# Mutating a nanobody against a ThsB TIR-like protein

The starting design is a nanobody modelled against a Thoeris ThsB TIR-like domain-containing protein from Phocaeicola, possibly a single domain of it. Every structure and binding outcome here comes from computation, not experiment.

Target sequence: MAKKKVYVCFDYDRDKHYKYLMEAWNANPNFEFLFNDKSPREIQSYNISVIKSCLTKKIKEANYTVVLAGKDANKLHKDAEKIGYKNWQNFEVAQSVENGNKLIVVNLPDSTDAPDECYGHGAIWAGKYSQENIIKGLDEAAKK

Starting nanobody: EVQLVESGGGLVQAGGSLRLSCVASGITLGNNMLAWYRQPPGNERDWVATIYRTLTLYADSVKGRFTVSRDNAKNTLYLQMNSLEPEDTATYYCWDGLHWIWGQGTLVTVSS

Here is the predicted structure of the unmutated complex.
């Protein structure tokens, strides 16, 4: 049985460790979590268009996007004008919306903020970061 | 009634070691997602280390120097801090991710 594909969107510089926790949660029979293999810095290109293309390719592989909303959700990136959004996480959410991915938003510790691009698109606000809340939010999204 | 209490903080010279303890009461830590955070003076609270079951994760700034561990018989989370540097000066907080509870914090000051 093919699992539903879920892109996981987080701030690589601050929140990357939550990716490893999600991988360790293991054994979700209904969902396959997709993570970007490289951060913008690890792509080894400073061409914004190349970075956008790499990020967008992974997002297009999924039908769902789980947004890990941390303290830096709306922190202005030095290249925000070239990115066209406050930061890369906001870019990823916007691309997810454009691709028609259903959004599930969870808050990380110490944060009640979320990327601005999450609002106004029917996102499921699943509460605090936990395996239970993420799966519950994905199940709710799958019924739409 | 439910609380996490940190201890073991204090003043230490650079290069020294400290072990922090976080004792839970009213709940069982078990295999919960447990973490240490720290708040340097005048700064935001930053993630330090996490333990979940057998998985341990560390911030790049502490990797190789700090070790997180848990003793379920004592219902206690530990942070062993070695080779301390002045930039490790902070109030250290423990956190239980299942119950979403913070401790009150313990101050660590590393002098040069």
């Amino acid at each position: 049985m093919a699992k539903k594909k879920v892109y996981v969107c987080f701030d690589y510089d601050r929140d990357k460790h939550y990716k490893y926790l999600m991988e360790a949660w293991n054994a979700n029979p209904n969902f396959e979590f997709l993570f970007n293999d490289k951060s913008p810095r690890e792509i080894q290109s400073y061409n914004i268009s190349v970075i956008k293309s790499c990020l967008t390719k992974k997002i297009k592989e999924a039908n769902y996007t789980v947004v890990l909303a941390g303290k830096d959700a709306n922190k202005l990136h030095k290249d925000a004008e070239k990115i066209g959004y406050k930061n890369w996480q906001n870019f990823e959410v916007a691309q997810s919306v454009e691709n028609g991915n259903k959004l599930i938003v969870v808050n990380l510790p110490d944060s009640t903020d979320a990327p601005d691009e999450c609002y106004g698109h029917g996102a499921i606000w699943a509460g605090k970061y936990s395996q239970e809340n993420i799966i519950k939010g994905l199940d709710e999204a799958a019924k739409k | 009634e439910v609380q996490l209490v940190e201890s073991g903080g204090g003043l230490v010279q650079a290069g020294g070691s400290l072990r922090l303890s976080c004792v839970a009461s009213g709940i069982t830590l078990g295999n919960n997602m447990l973490a240490w955070y720290r708040q340097p003076p005048g700064n935001e609270r930053d993630w330090v280390a996490t333990i979940y079951r057998t998985l341990t994760l560390y911030a790049d700034s502490v990797k190789g120097r700090f070790t997180v561990s848990r003793d379920n018989a004592k219902n206690t989370l530990y942070l062993q801090m070695n080779s301390l540097e002045p930039e490790d000066t902070a109030t250290y907080y423990c956190w239980d991710g299942l119950h979403w509870i913070w401790g009150q914090g313990t101050l660590v000051t590393v002098s040069s």

Numbering runs sequentially along each chain and follows no antibody scheme. The nanobody's Met33 in CDR1 and Thr50, Tyr52, Leu55 and Leu57 in CDR2 gather around Leu21, on a target helix. Its Trp95 and Trp100 in CDR3 and framework Trp102 meet a target loop at Pro109. Framework residues Glu44, Arg45 and Asp46 form salt bridges with target Lys71, Asp110 and Arg14, respectively.

Each trial mutates the best design so far, called the reference, and is compared with it.

## Trial 1

Problem: The nanobody's Leu55 rests on target Leu21, while Gly97 in CDR3 has no steady contact. What do Leu55Phe and Gly97Gln do together?

Solution: They give a predicted loss. The variant has no reliable pose, so contacts cannot explain the result, and neither mutation can be blamed alone.

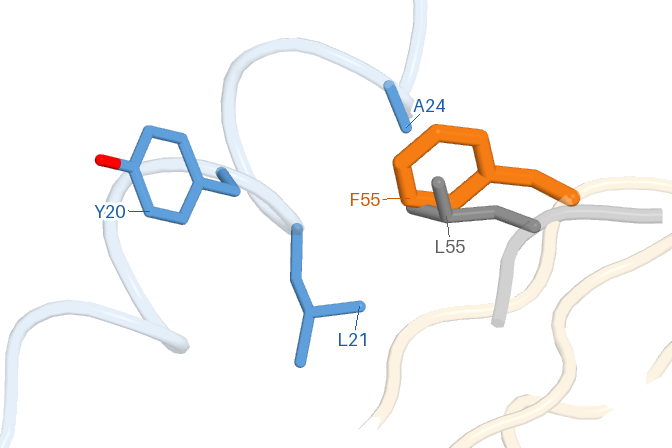
Leu55Phe near target Tyr20, Leu21 and Ala24, with the old side chain gray, the new one orange and the target's residues blue. The close-ups each come from a single predicted structure, whose polar contacts are dashed; the text counts only contacts that most of the models share.

## Trial 2

Problem: The nanobody's Tyr52 touches target Leu21 and Trp25, Leu55 touches Leu21, and Trp95 lies on Pro109. How does the combination of Tyr52Leu, Leu55Met and Trp95Gln fare?

Solution: The predicted loss is large, and the binding mode is uncertain. Aromatic rings disappear from both the helix and loop patches, which may cost too much nonpolar packing.

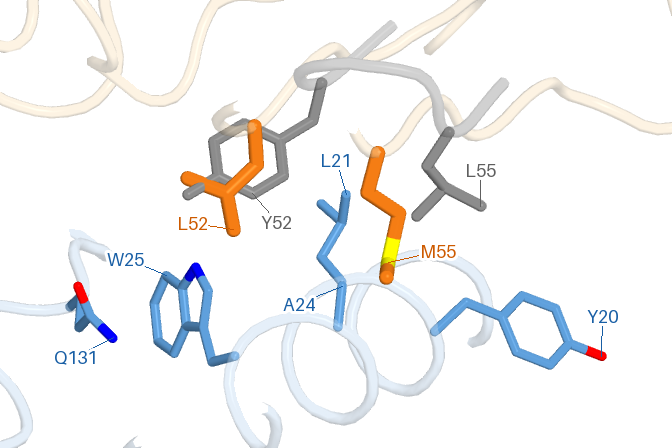
Tyr52Leu and Leu55Met beside target Tyr20, Leu21, Ala24 and Trp25.

## Trial 3

Problem: The nanobody's Leu55 and Leu57 both contact target Leu21, and Leu57 also reaches Tyr20. What follows from Leu55Gly with Leu57Tyr?

Solution: A loss is predicted, with no dependable placement. Glycine removes a side chain and loosens the backbone, while tyrosine needs more room; either could disturb the fit against the helix.

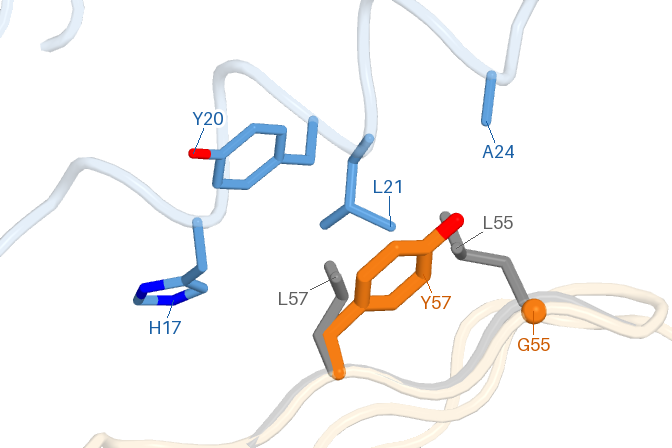
Leu57Tyr and Leu55Gly, laid onto the reference pose, near target His17, Tyr20, Leu21 and Ala24.

## Trial 4

Problem: The nanobody's Tyr52 and Leu57 together cover target Tyr20, Leu21 and Trp25. What happens with Tyr52Leu and Leu57Gly?

Solution: This pair brings a predicted loss and no settled pose. Both side chains shrink, plausibly leaving target Leu21 less well covered.

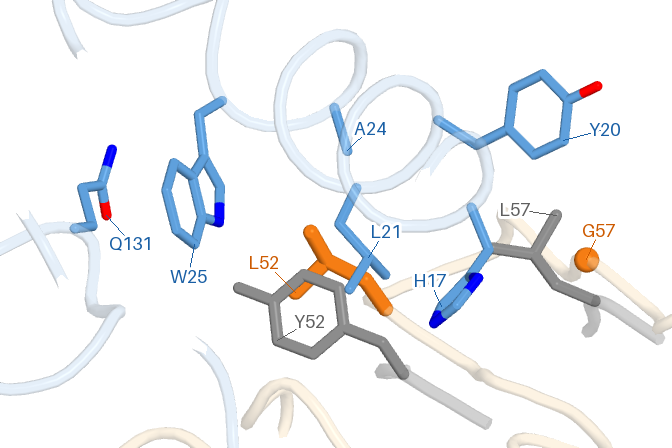
Tyr52Leu and Leu57Gly near target Tyr20, Leu21 and Trp25.

## Trial 5

Problem: The nanobody's Met33 packs against both target Leu21 and Tyr129. What is the effect of Met33Ile alone?

Solution: The result is a predicted loss, and the new contacts cannot be read with confidence. Isoleucine is still hydrophobic but branches next to the backbone, so this site may prefer a longer, more flexible side chain.

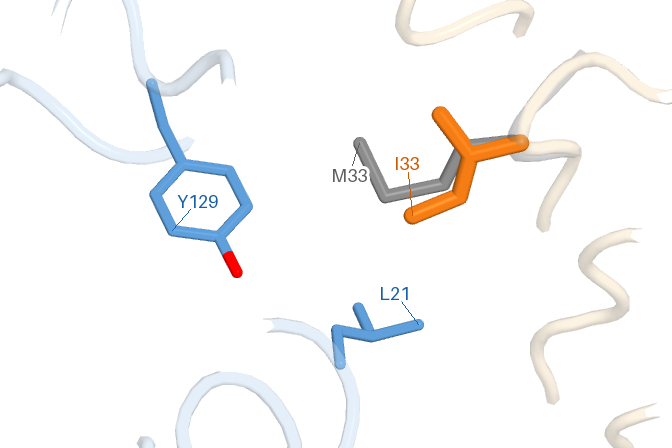
Met33Ile, laid onto the reference pose, with target Leu21 and Tyr129.

## Trial 6

Problem: The nanobody's Tyr52 meets target Leu21 and Trp25, and Leu57 meets Tyr20 and Leu21. How do Tyr52Gln and Leu57Pro compare?

Solution: They produce a predicted loss without a trustworthy pose. Glutamine lacks tyrosine's flat packing surface, and proline constrains the backbone, so either might unsettle CDR2.

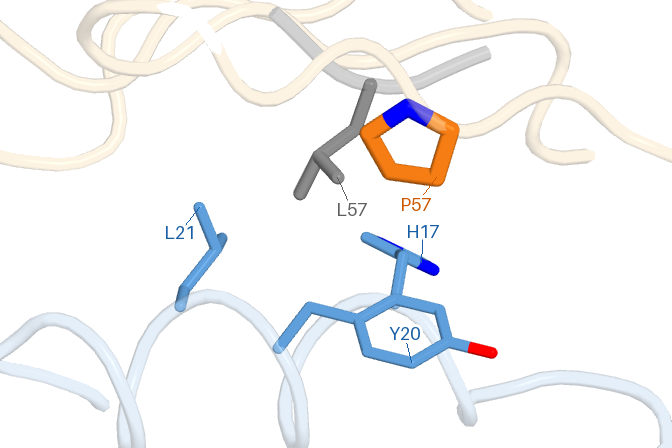
Leu57Pro beside target His17, Tyr20 and Leu21.

## Trial 7

Problem: The nanobody's Trp100 spans target Leu108, Pro109, Lys128 and Tyr129, while Leu57 lies on Tyr20 and Leu21. What comes of Leu57Ala with Trp100Asp?

Solution: A large predicted loss follows, with the pose unresolved. Aspartate could in principle pair with target Lys128, but it probably cannot replace a broad ring. Alanine also offers the helix less surface.

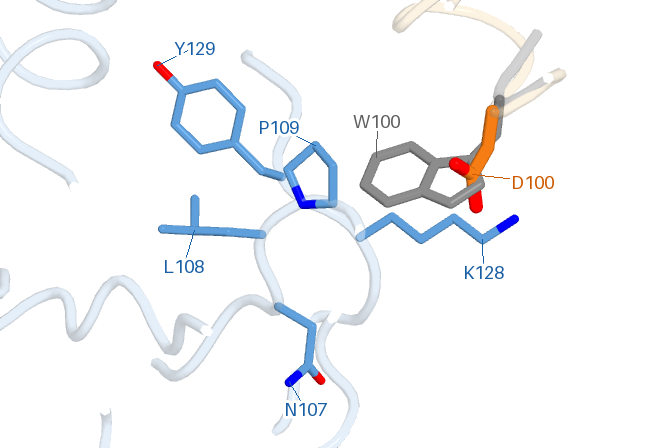
Trp100Asp, laid onto the reference pose, among target Leu108, Pro109, Lys128 and Tyr129.

## Trial 8

Problem: The nanobody's Tyr52 sits on target Leu21 and Trp25, and Trp100 on the loops carrying Pro109 and Tyr129. What do Tyr52Ser and Trp100Tyr yield?

Solution: The predicted loss is large, and no clear binding mode emerges. Position 100 stays aromatic but becomes smaller, while position 52 loses its ring. Reduced packing is a plausible cause, though the two effects cannot be separated.

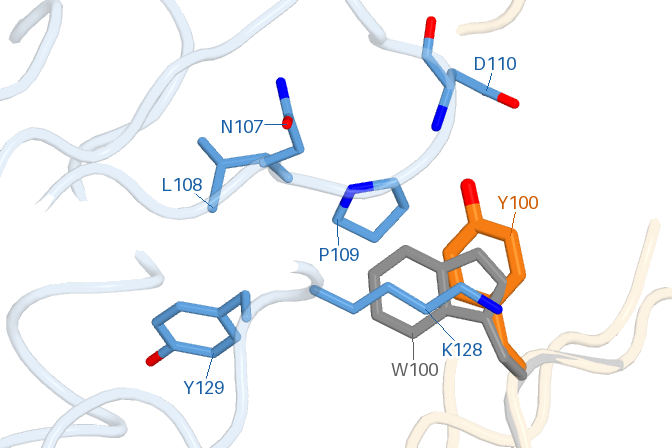
Trp100Tyr, laid onto the reference pose, near target Leu108, Pro109, Lys128 and Tyr129.

## Trial 9

Problem: The nanobody's Met33, Tyr52 and Leu57 all touch target Leu21, and also Tyr129, Trp25 and Tyr20, respectively. What is the outcome of Met33Phe, Tyr52Ser and Leu57Tyr?

Solution: Together they cause a large predicted loss and leave the placement doubtful. Adding rings at two positions while removing one at another may spoil the shape that fits around target Leu21.

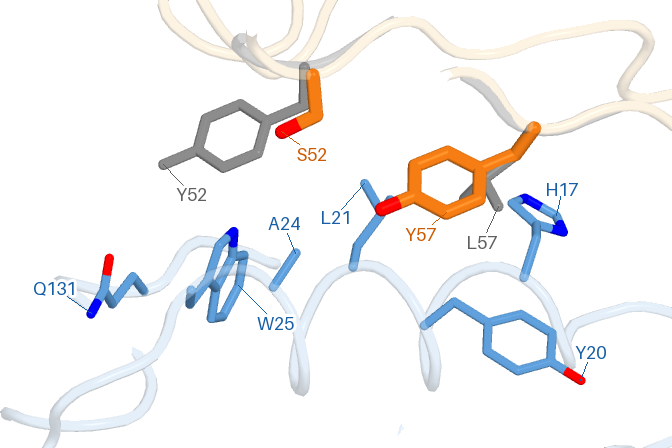
Leu57Tyr and Tyr52Ser, laid onto the reference pose, near target Tyr20, Leu21 and Trp25.

## Trial 10

Problem: The nanobody's Tyr52 contacts target Leu21 and Trp25, Trp95 contacts Pro109, and Trp100 reaches Leu108, Pro109, Lys128 and Tyr129. How do Tyr52Gln, Trp95Phe and Trp100Gln perform?

Solution: This set gives a large predicted loss, with no firm pose. Two rings become polar amides and a third shrinks, which probably thins the packing on both patches.

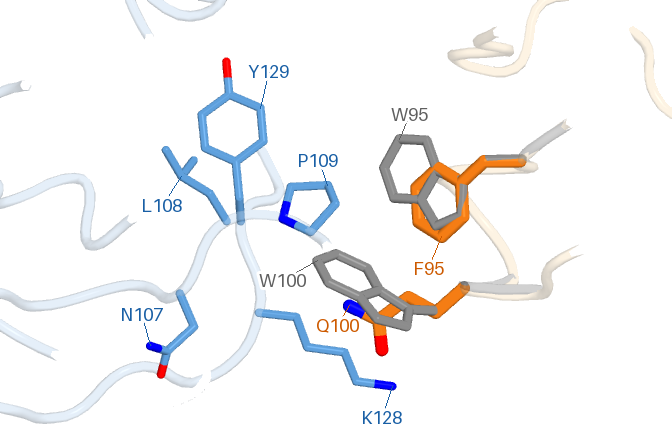
Trp100Gln and Trp95Phe, laid onto the reference pose, beside target Leu108, Pro109, Lys128 and Tyr129.

## Trial 11

Problem: The nanobody's Met33 touches target Leu21 and Tyr129, Leu55 touches Leu21, and Gly97 has no steady partner. What happens with Met33Glu, Leu55Phe and Gly97Gln?

Solution: A large predicted gain makes this the new reference, carrying all three mutations forward. Glu33 keeps methionine's packing partners and adds a hydrogen bond to target Tyr129. Gln97 hydrogen-bonds to the backbone of target Tyr129 and packs against that residue and Ser130. Phe55 lies on target Tyr20 and Ala24 instead of Leu21.

Trial 1 differs only in lacking Met33Glu, so glutamate makes the difference in this background, although it is never tested alone. Its carbon chain likely preserves the packing while its carboxylate anchors target Tyr129.

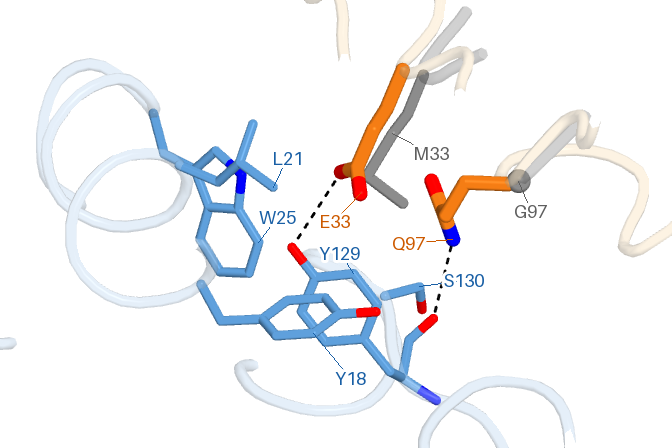
Met33Glu and Gly97Gln with target Tyr18, Leu21, Trp25, Tyr129 and Ser130.

## Trial 12

Problem: The nanobody's Leu34, in CDR1, makes no steady contact with the target. What does Leu34Asn do?

Solution: It brings a predicted gain and joins the reference. Asn34 has no steady target contact either, so contacts do not explain the result. An indirect effect on neighboring Glu33 is one possibility.

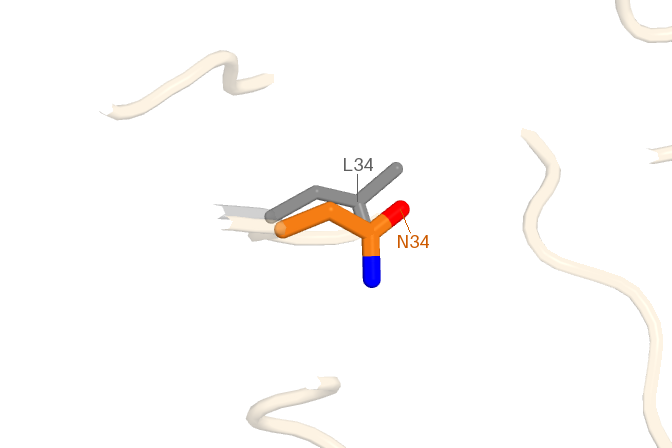
Leu34Asn, with no target residue close enough to be drawn.

## Trial 13

Problem: The nanobody's Trp100 lies against target Leu108, Pro109, Lys128 and Tyr129. How does Trp100Leu fare on its own?

Solution: The predicted loss is large. Leu100 reaches only target Lys128, which suggests that hydrophobicity is not enough and that tryptophan's broad ring is needed to bridge the two loops. This fits the losses in trials 7, 8 and 10.

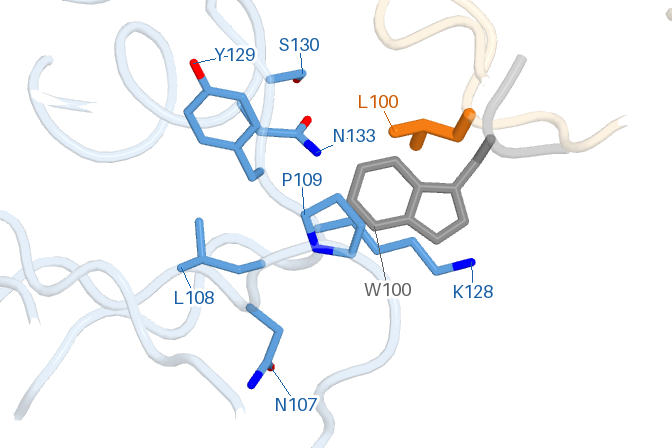
Trp100Leu near target Leu108, Pro109, Lys128 and Tyr129.

## Trial 14

Problem: The nanobody's Phe55 rests on target Tyr20 and Ala24, and His99 in CDR3 has no steady contact. What results from Phe55Leu with His99Asp?

Solution: The pair earns a predicted gain, and both mutations enter the reference. The restored Leu55 returns to target Leu21, while Asp99 finds no steady partner. Leucine may suit the helix better, or the added negative charge may act indirectly; this trial cannot tell which.

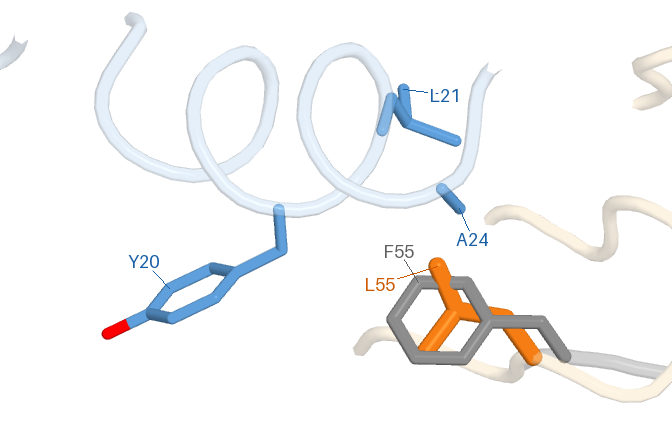
Phe55Leu beside target Tyr20, Leu21 and Ala24.

## Trial 15

Problem: The nanobody's Gln97 packs against target Tyr129 and Ser130 and hydrogen-bonds to the Tyr129 backbone. What is the effect of Gln97Met?

Solution: A loss is predicted, so the reference keeps glutamine. Met97 touches the same target residues but lacks the hydrogen bond, suggesting that the amide matters beyond filling space.

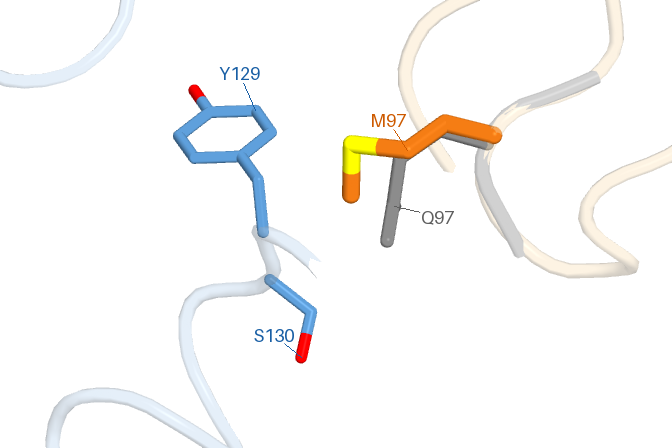
Gln97Met next to target Tyr129 and Ser130.

## The resulting design

The best design overall comes from trial 14 and carries Met33Glu, Leu34Asn, Gly97Gln and His99Asp. It shows a large predicted gain over the start, with a confidently modelled interface.

Final nanobody: EVQLVESGGGLVQAGGSLRLSCVASGITLGNNENAWYRQPPGNERDWVATIYRTLTLYADSVKGRFTVSRDNAKNTLYLQMNSLEPEDTATYYCWDQLDWIWGQGTLVTVSS

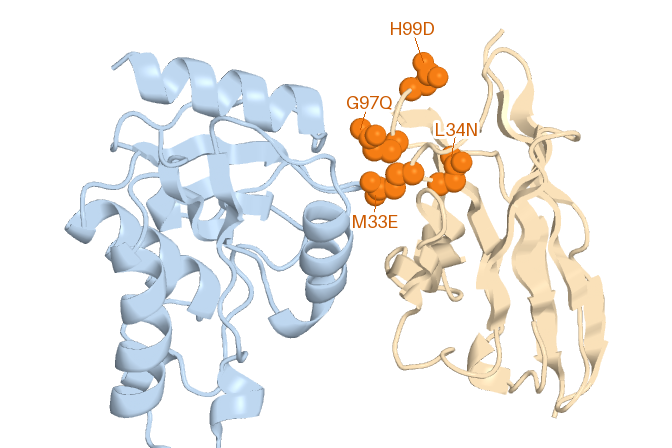
The whole final complex, with the target pale blue, the nanobody pale orange and the side chains that differ from the start as orange spheres.

## What this target wants from a binder

The predictions favor polar anchors around target Tyr129: a glutamate at nanobody position 33 that both packs and hydrogen-bonds, and a glutamine at 97 that reaches the backbone. They also favor the full tryptophan ring at 100, spanning the target's Pro109 and Tyr129 loops. Asn34 and Asp99 accompany predicted gains without steady contacts.

Around target Leu21, the favored design keeps the aromatic Tyr52 and aliphatic Leu55 and Leu57, with Trp95 on target Pro109, although these positions change only in combinations. The framework salt bridges persist, and the nanobody's Arg53 hydrogen-bonds to target Asn26 and the Ala24 backbone in the final model, but no trial mutates those residues.

The predictions argue against isoleucine at nanobody position 33, methionine at 97, smaller side chains at 100, and combinations that strip or reshape the packing around target Leu21.